# Shaping a minibinder for a PepSY domain-containing protein

How do you grip a surface that is greasy in some places and charged in others? The site on this PepSY domain-containing protein from Gammaproteobacteria mixes leucine-rich helices and aromatic side chains with acids and bases. A binder has to cover the nonpolar parts without stranding charges away from water or a partner.

The target sequence: MQLKILLLGFTLGLLSMTTMAGGNHDHGHSHSHTQVTQTEAQTKATEIVAALVKRKKLENSWSSIVASSIETKTFNGNPEWLVIFVNTKITNTDKQKLYVFLTLGGDYIAANFTGK

The starting design, a 73-residue helical minibinder: QALALAALMEFQLMDPEEFQRNDEEILAMFREMLANPGGMSPRERELVRRMYQRYLDFREEMMEEIRRRQQQQ

Predicted starting complex, target first:
Amino acid sequence: MQLKILLLGFTLGLLSMTTMAGGNHDHGHSHSHTQVTQTEAQTKATEIVAALVKRKKLENSWSSIVASSIETKTFNGNPEWLVIFVNTKITNTDKQKLYVFLTLGGDYIAANFTGK
Amino acid sequence: QALALAALMEFQLMDPEEFQRNDEEILAMFREMLANPGGMSPRERELVRRMYQRYLDFREEMMEEIRRRQQQQ
């Protein structure tokens, strides 16, 4: 029950966040259906990393990490922003790269250590 | 808002023990949301479908990791 409420709240919160951010776009479209820029994708992914640090799901050292790369990648026919953070202060080498996946419109999809 | 976002991101950051404790509930939640989309917009439903697929990919990886750990004992 609690997870279901949190997932639903996440979906609505993500829509609200998009609406709040939409008033200052520099492109010619007025709706959140428009693709975000690479810089906007990087900013959104950085916010996600900060949120994970705040919830103590990532070590504090992640809070100072700037994205190493931002690219687009296709998953099941859907292009996505893939933003990669690399933290060499993490001892476990399997957890040194954090991959954040966003829709082209900047909505959060996933974050993991595998890139898949 | 940030809190809800972080909770969803946590599914793929679970270690094997957390995964085993929570997997059935997470699956049931995704499947119920997709079967009974209720008040979700088409955009929200599509986002949930994409998250679900990513969770299934994570599950496959985690099951493989659990098998590896058991075989090494």
């Amino acid at each position: 029950m609690q997870l279901k409420i949190l997932l639903l709240g996440f979906t609505l919160g993500l829509l609200s966040m998009t609406t709040m951010a939409g008033g200052n776009h520099d492109h010619g479209h007025s709706h959140s259906h428009t693709q975000v820029t690479q810089t906007e994708a990087q900013t959104k992914a950085t916010e996600i990393v900060a949120a994970l640090v705040k919830r103590k799901k990532l070590e504090n050292s992640w809070s100072s990490i700037v994205a190493s790369s931002i690219e687009t990648k296709t998953f099941n026919g859907n292009p996505e922003w893939l933003v990669i953070f690399v933290n060499t202060k993490i001892t476990n080498t399997d957890k040194q790269k954090l991959y954040v996946f966003l829709t082209l419109g900047g909505d959060y999809i996933a974050a993991n250590f595998t890139g898949k | 808002q940030a809190l809800a976002l972080a909770a969803l991101m946590e599914f793929q950051l679970m270690d094997p023990e957390e995964f085993q404790r929570n997997d059935e509930e997470i699956l049931a939640m995704f499947r119920e949301m997709l079967a009974n989309p209720g008040g979700m917009s088409p955009r929200e439903r599509e986002l949930v479908r994409r998250m679900y697929q990513r969770y299934l990919d994570f599950r496959e990886e985690m099951m493989e990791e659990i098998r590896r750990r058991q075989q090494q004992q």

All structures and binding changes here are computational predictions, not experimental observations. Each mutant is built on and compared with the baseline, the best design so far.

## 1. What does A7V/L8K/E61R do?

The modelled interface improves. Binder positions 7 and 8, in helix 1, give up faint contacts and make no steady new ones. Arg61, in helix 3, still rests against target Lys116 but lacks the glutamate's salt bridge. The pose shifts, and the contacts do not explain the gain. All three mutations enter the baseline.

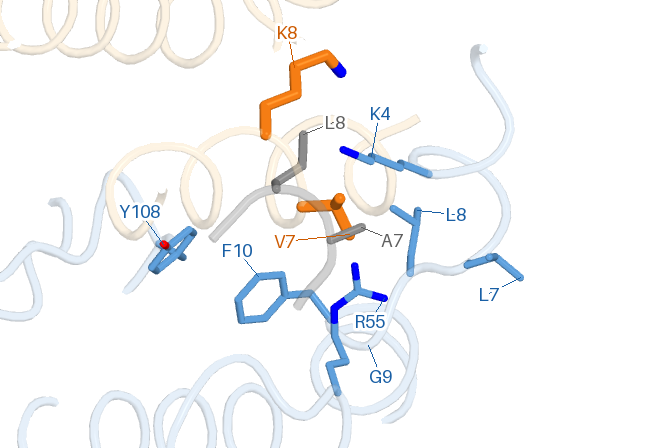
A7V and L8K near target Leu7, Arg55 and Tyr108, with old side chains gray, new ones orange and target residues blue. Here and below, any dashes link polar atoms that lie close in one sampled model; a bond that most other predictions lack is treated as absent in the text.

## 2. How does L3E fare in helix 1?

The calculation disfavors it. Leu3 has no steady target contact here, and the glutamate only grazes target Arg55, forming no salt bridge. The binder moves and its Arg54 leaves target Phe101, which may contribute to the cost.

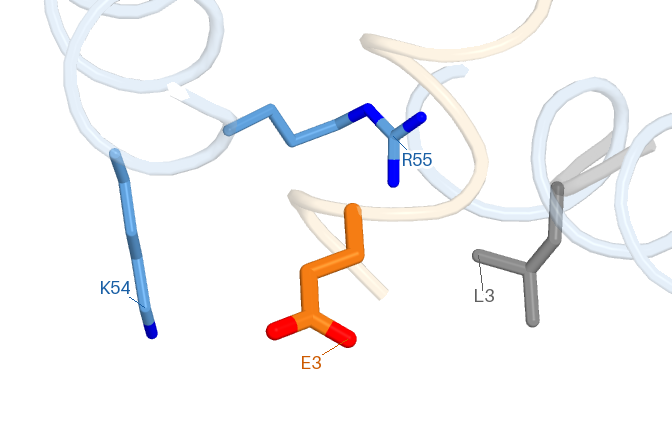
L3E near target Lys54 and Arg55, with the old binder laid onto the new pose.

## 3. What happens when L47A trims helix 3?

The modelled interface holds about level. Leu47 lies against target Asp107, whereas alanine merely brushes that area. Binder Arg50 gains a hydrogen bond to the backbone of target Pro79, perhaps compensating. The baseline keeps leucine.

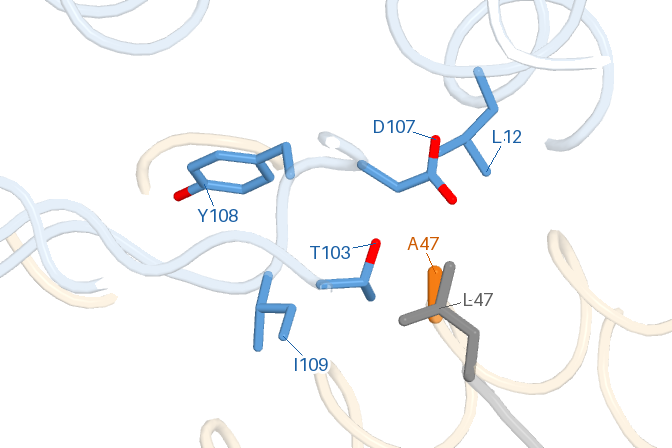
L47A beside target Thr103, Asp107 and Tyr108.

## 4. How does helix 3 take R43L/M51H/Q53I?

The modelled interface deteriorates sharply. Leu43 cannot keep arginine's salt bridge to target Asp107. His51 preserves contact with target Ile109 and adds a hydrogen bond to its backbone, while position 53 stays marginal. The lost charge pair is a plausible cause, though no mutation is tested alone.

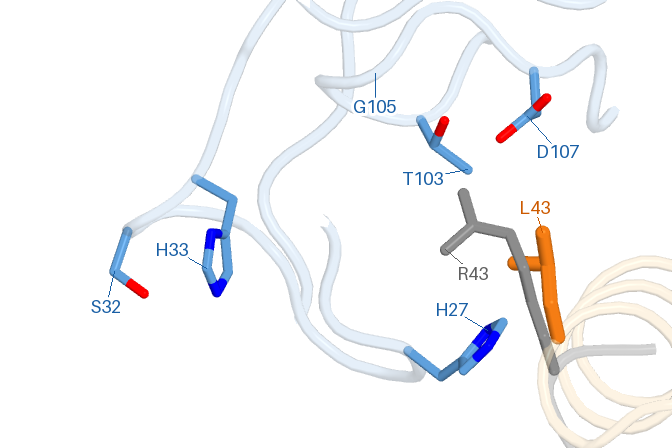
R43L near target Thr103 and Asp107.

## 5. What comes of shortening a loop residue with Q12N?

This mutant is favored by the calculation. Gln12 hydrogen-bonds to target Asn112, and the shorter asparagine barely reaches it. But the pose shifts, bringing binder Leu13 onto target Ala111, binder Met29 onto target Leu7 and binder Arg54 onto target Ala110. That packing seems to outweigh the hydrogen bond, and Asn12 joins the baseline.

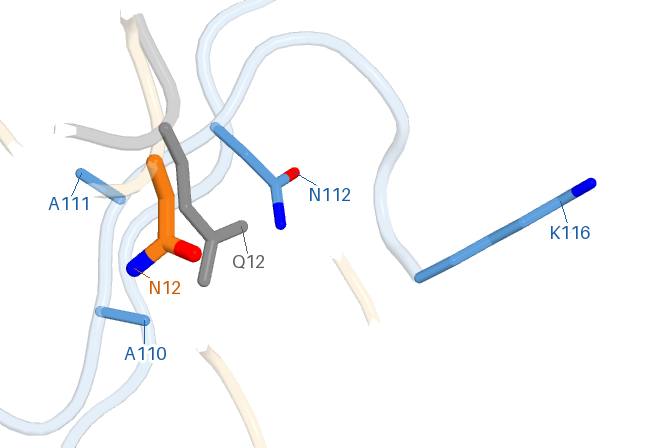
Q12N beside target Ala110, Ala111 and Asn112.

## 6. Where does R43H/L47M/M51S lead?

The calculation strongly disfavors it and cannot place the binder with confidence. In the baseline, these helix 3 residues pair with or rest on target Asp107, Tyr108 and Ile109. Mostly neutral histidine and small, polar serine are probably poor substitutes for a positive charge and a long nonpolar chain, but their effects cannot be separated.

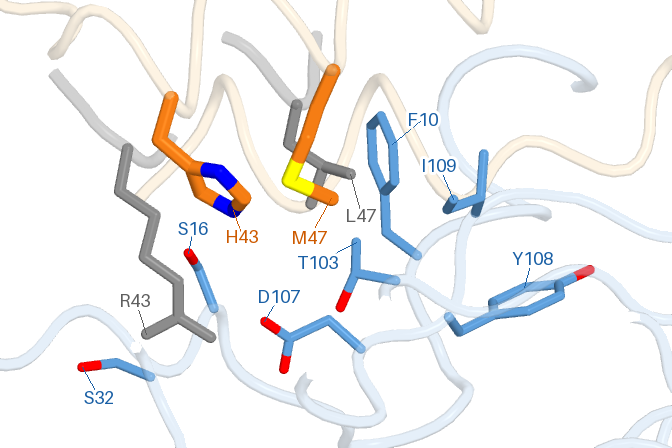
L47M and R43H near target Asp107, Tyr108 and Ile109.

## 7. What about the nonpolar swap L3M?

It makes little difference to the modelled interface. Leu3 now sits against target Leu6 and Arg55, while methionine only skims target Leu7. This position appears to accept another nonpolar residue more readily than glutamate. Leucine stays.

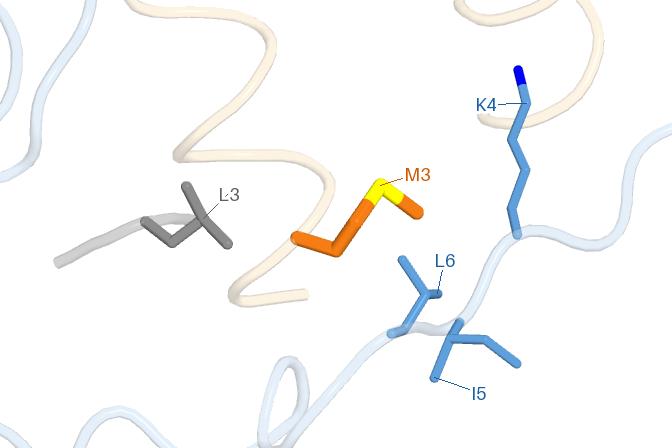
L3M near target Lys4, Ile5 and Leu6, with the old binder laid onto the new pose.

## 8. What is the effect of E10D/R50I/Q53N?

The modelled interface deteriorates. Asp10, in helix 1, keeps the salt bridge to target Arg55 and adds one to target Lys57. Ile50 packs against target Asn78 and Ile109 but forfeits arginine's bridge to target Glu80, and Asn53 loses a faint contact. Position 50 is a reasonable suspect, although unproven.

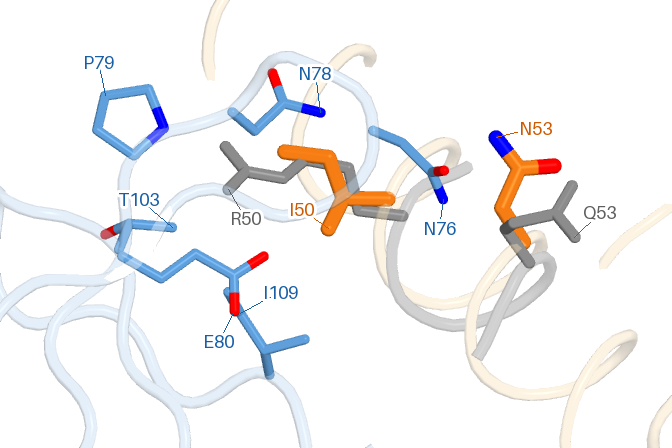
R50I and Q53N near target Asn78, Glu80 and Ile109.

## 9. Does R21T matter in helix 2?

The calculation is essentially indifferent. Neither arginine nor threonine touches the target steadily, so there is little to gain or lose directly. The baseline is unchanged.

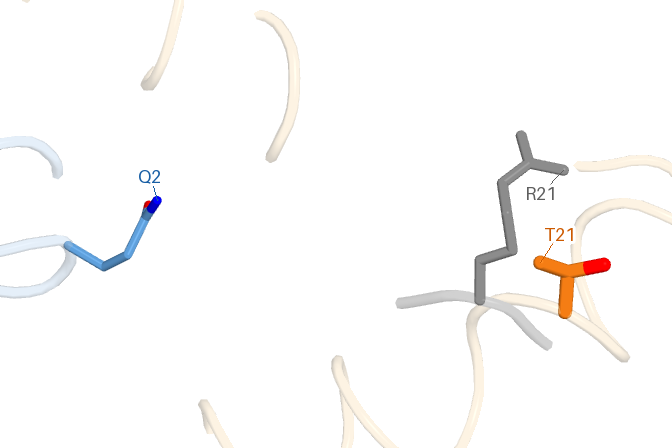
R21T with target Gln2.

## 10. How does the design respond to E10Q/Q53L/R54E?

It is heavily disfavored by the calculation, and no reliable pose emerges. Gln10 lacks the charge that paired with target Arg55. Arg54 normally lies across target Phe75, Ile109 and Ala110 and bridges to target Glu80, so glutamate there would set acid against acid. Either change could hurt, and the role of Leu53 is unresolved.

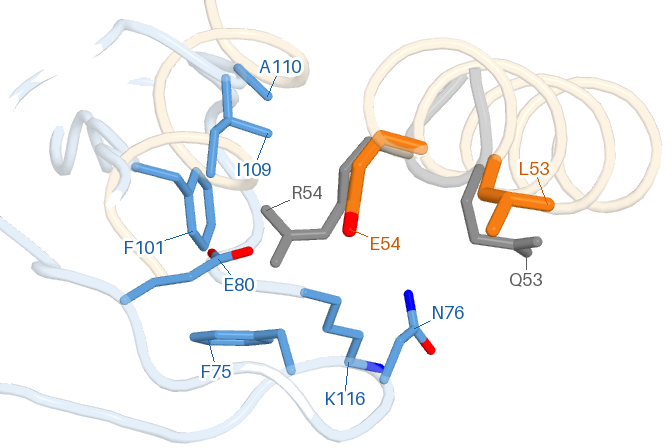
R54E and Q53L near target Phe75, Glu80 and Ile109, with the mutant laid onto the earlier design's pose.

## 11. What does the extra bulk of A6L do?

The modelled interface is about as good as before. Ala6, in helix 1, rests on target Arg55, while leucine just brushes target Leu14 in a shifted pose. The larger side chain finds no substantial packing, and alanine is retained.

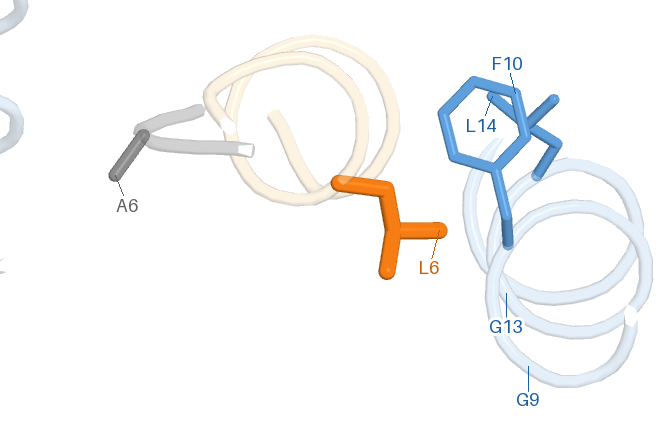
A6L near target Phe10, Gly13 and Leu14.

## 12. How does M29I play out in helix 2?

The modelled interface deteriorates. Met29 reaches target Leu7, but isoleucine makes no lasting target contact. Both are nonpolar, so the difference probably lies in methionine's longer, more flexible chain.

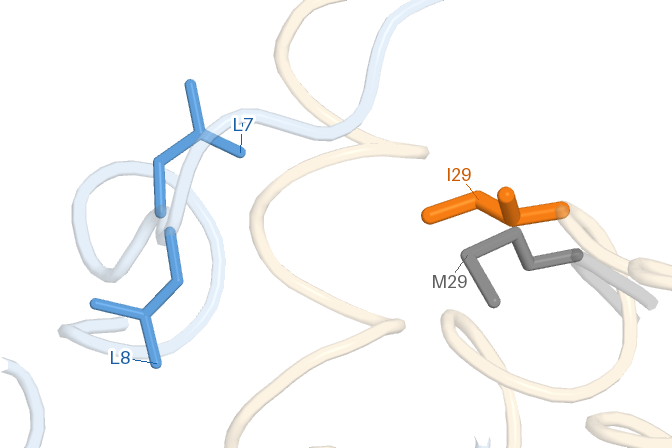
M29I near target Leu7 and Leu8.

## 13. What if R61E restores the original glutamate?

The calculation sees no real change. Arg61 leans on target Lys116, and glutamate now barely meets it, without recovering the salt bridge. Charge seems unimportant here, hinting that the first mutant's gain came from positions 7 or 8. Arginine remains.

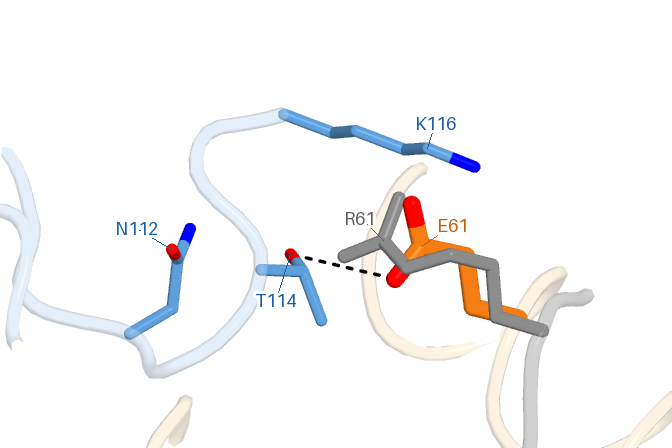
R61E near target Thr114 and Lys116.

## 14. What follows from M9I/L13Q/E25W?

The modelled interface deteriorates badly. Met9 nestles among target Ile48, Ala51, Leu52 and Tyr108, and isoleucine keeps none of this. Polar Gln13 retains only target Phe113 from leucine's broad patch. Trp25 finds target Leu3 and Ile5, but the pose shifts and the salt bridges from binder Glu10 and Glu18 vanish. Together, the mutations appear to unseat the nonpolar center.

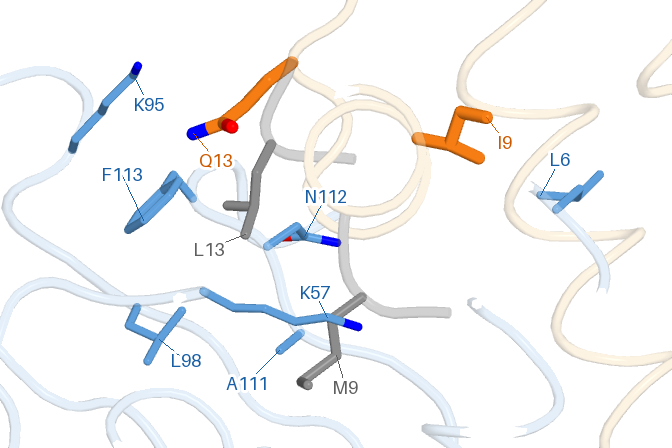
L13Q and M9I near target Ala111, Asn112 and Phe113.

## 15. What does an aromatic ring do in K8F?

The calculation favors it. Lys8 by now touches target Phe10 and Thr11. Phenylalanine keeps the Phe10 contact and adds a backbone hydrogen bond to target Tyr108, which binder Leu5 also comes to rest on. A ring plausibly suits these aromatic neighbors better than a charge does. Phe8 goes into the baseline.

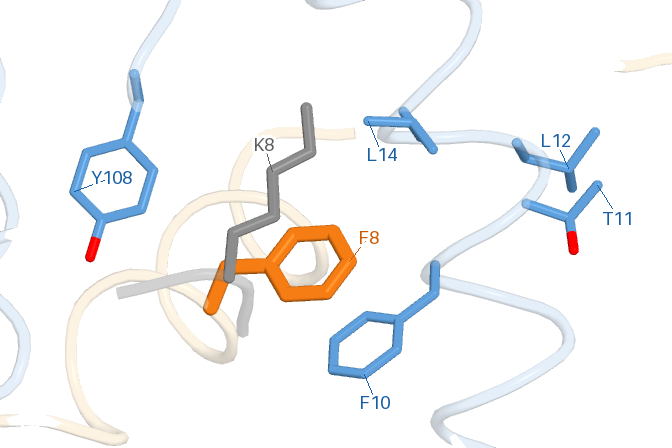
K8F beside target Phe10, Thr11 and Tyr108.

## 16. How does F8L/M9Q/R61G compare?

It is strongly disfavored by the calculation. Leu8 still meets target Phe10, but the hydrogen bond to target Tyr108 disappears. Polar Gln9 keeps Tyr108 while losing target Ile48 and Leu52. Gly61 gives up only faint contacts, so the helix 1 mutations are the likelier causes.

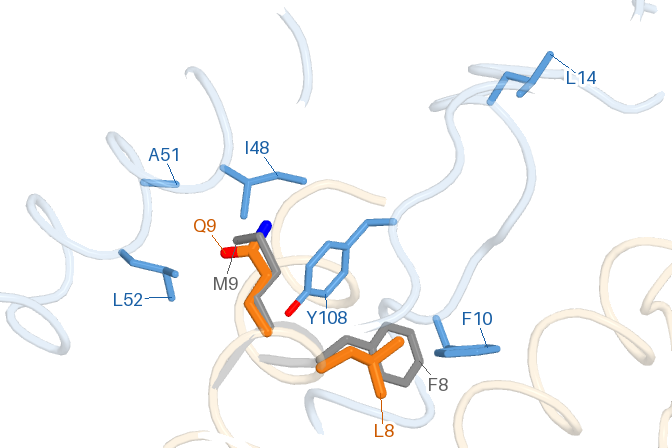
M9Q and F8L near target Phe10, Ile48, Leu52 and Tyr108.

## 17. What happens when E10L swaps charge for grease?

The modelled interface deteriorates steeply. Leucine still touches target Lys57 but cannot form the salt bridge with target Arg55, and binder Leu13 slips off target Ala111 and Asn112. As a lone mutation, this is the clearest sign that position 10 needs an acid.

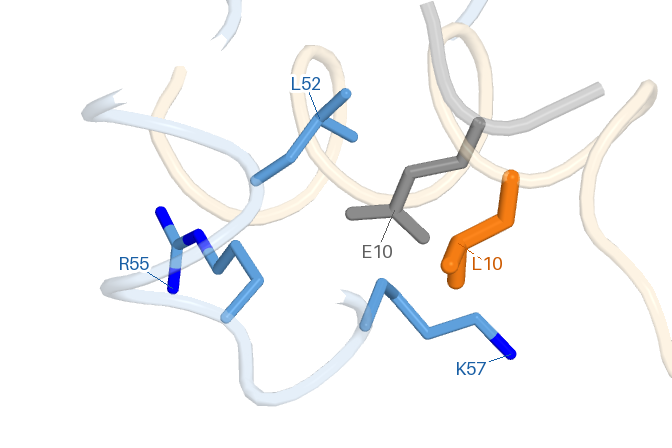
E10L beside target Leu52, Arg55 and Lys57.

## What this target wants

The best design is the baseline from mutant 15, carrying A7V/L8F/Q12N/E61R relative to the start. The calculation favors it by a wide margin over the starting design and models its interface confidently.

Its sequence: QALALAVFMEFNLMDPEEFQRNDEEILAMFREMLANPGGMSPRERELVRRMYQRYLDFRERMMEEIRRRQQQQ

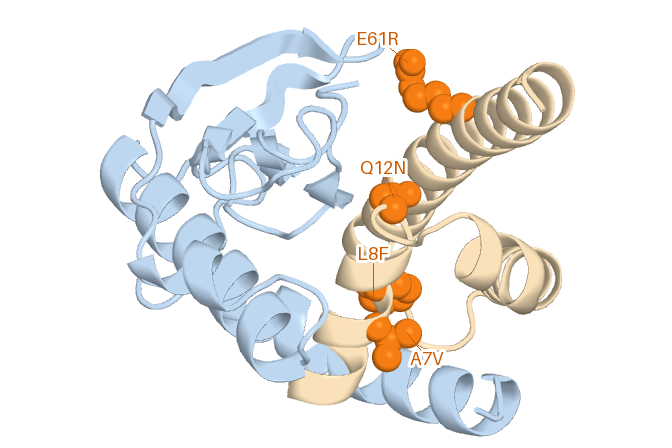
The final complex, with the target pale blue, the binder pale orange and side chains that differ from the start as orange spheres.

The predictions favor a nonpolar center: binder Phe8 against target Phe10, binder Met9 against target Ile48, Leu52 and Tyr108, and binder Leu13 against target Leu52 and Phe113. They also prefer methionine's reach at binder position 29, toward target Leu7, and the shorter asparagine at 12.

Around that center, they favor complementary charges, above all an acid at binder position 10 for target Arg55. Binder Glu18 pairs with target Lys57, binder Arg43 with target Asp107, and binder Arg50 and Arg54 with target Glu80. Support for those arginines comes only from combined mutations, and Glu18 is never varied.

Binder positions 6, 21, 47 and 61 tolerate the single swaps tried. The predictions argue against glutamate at 3, isoleucine at 29, combinations that make 9 or 13 polar, and stripping the charge from the salt bridges to target Arg55, Glu80 and Asp107.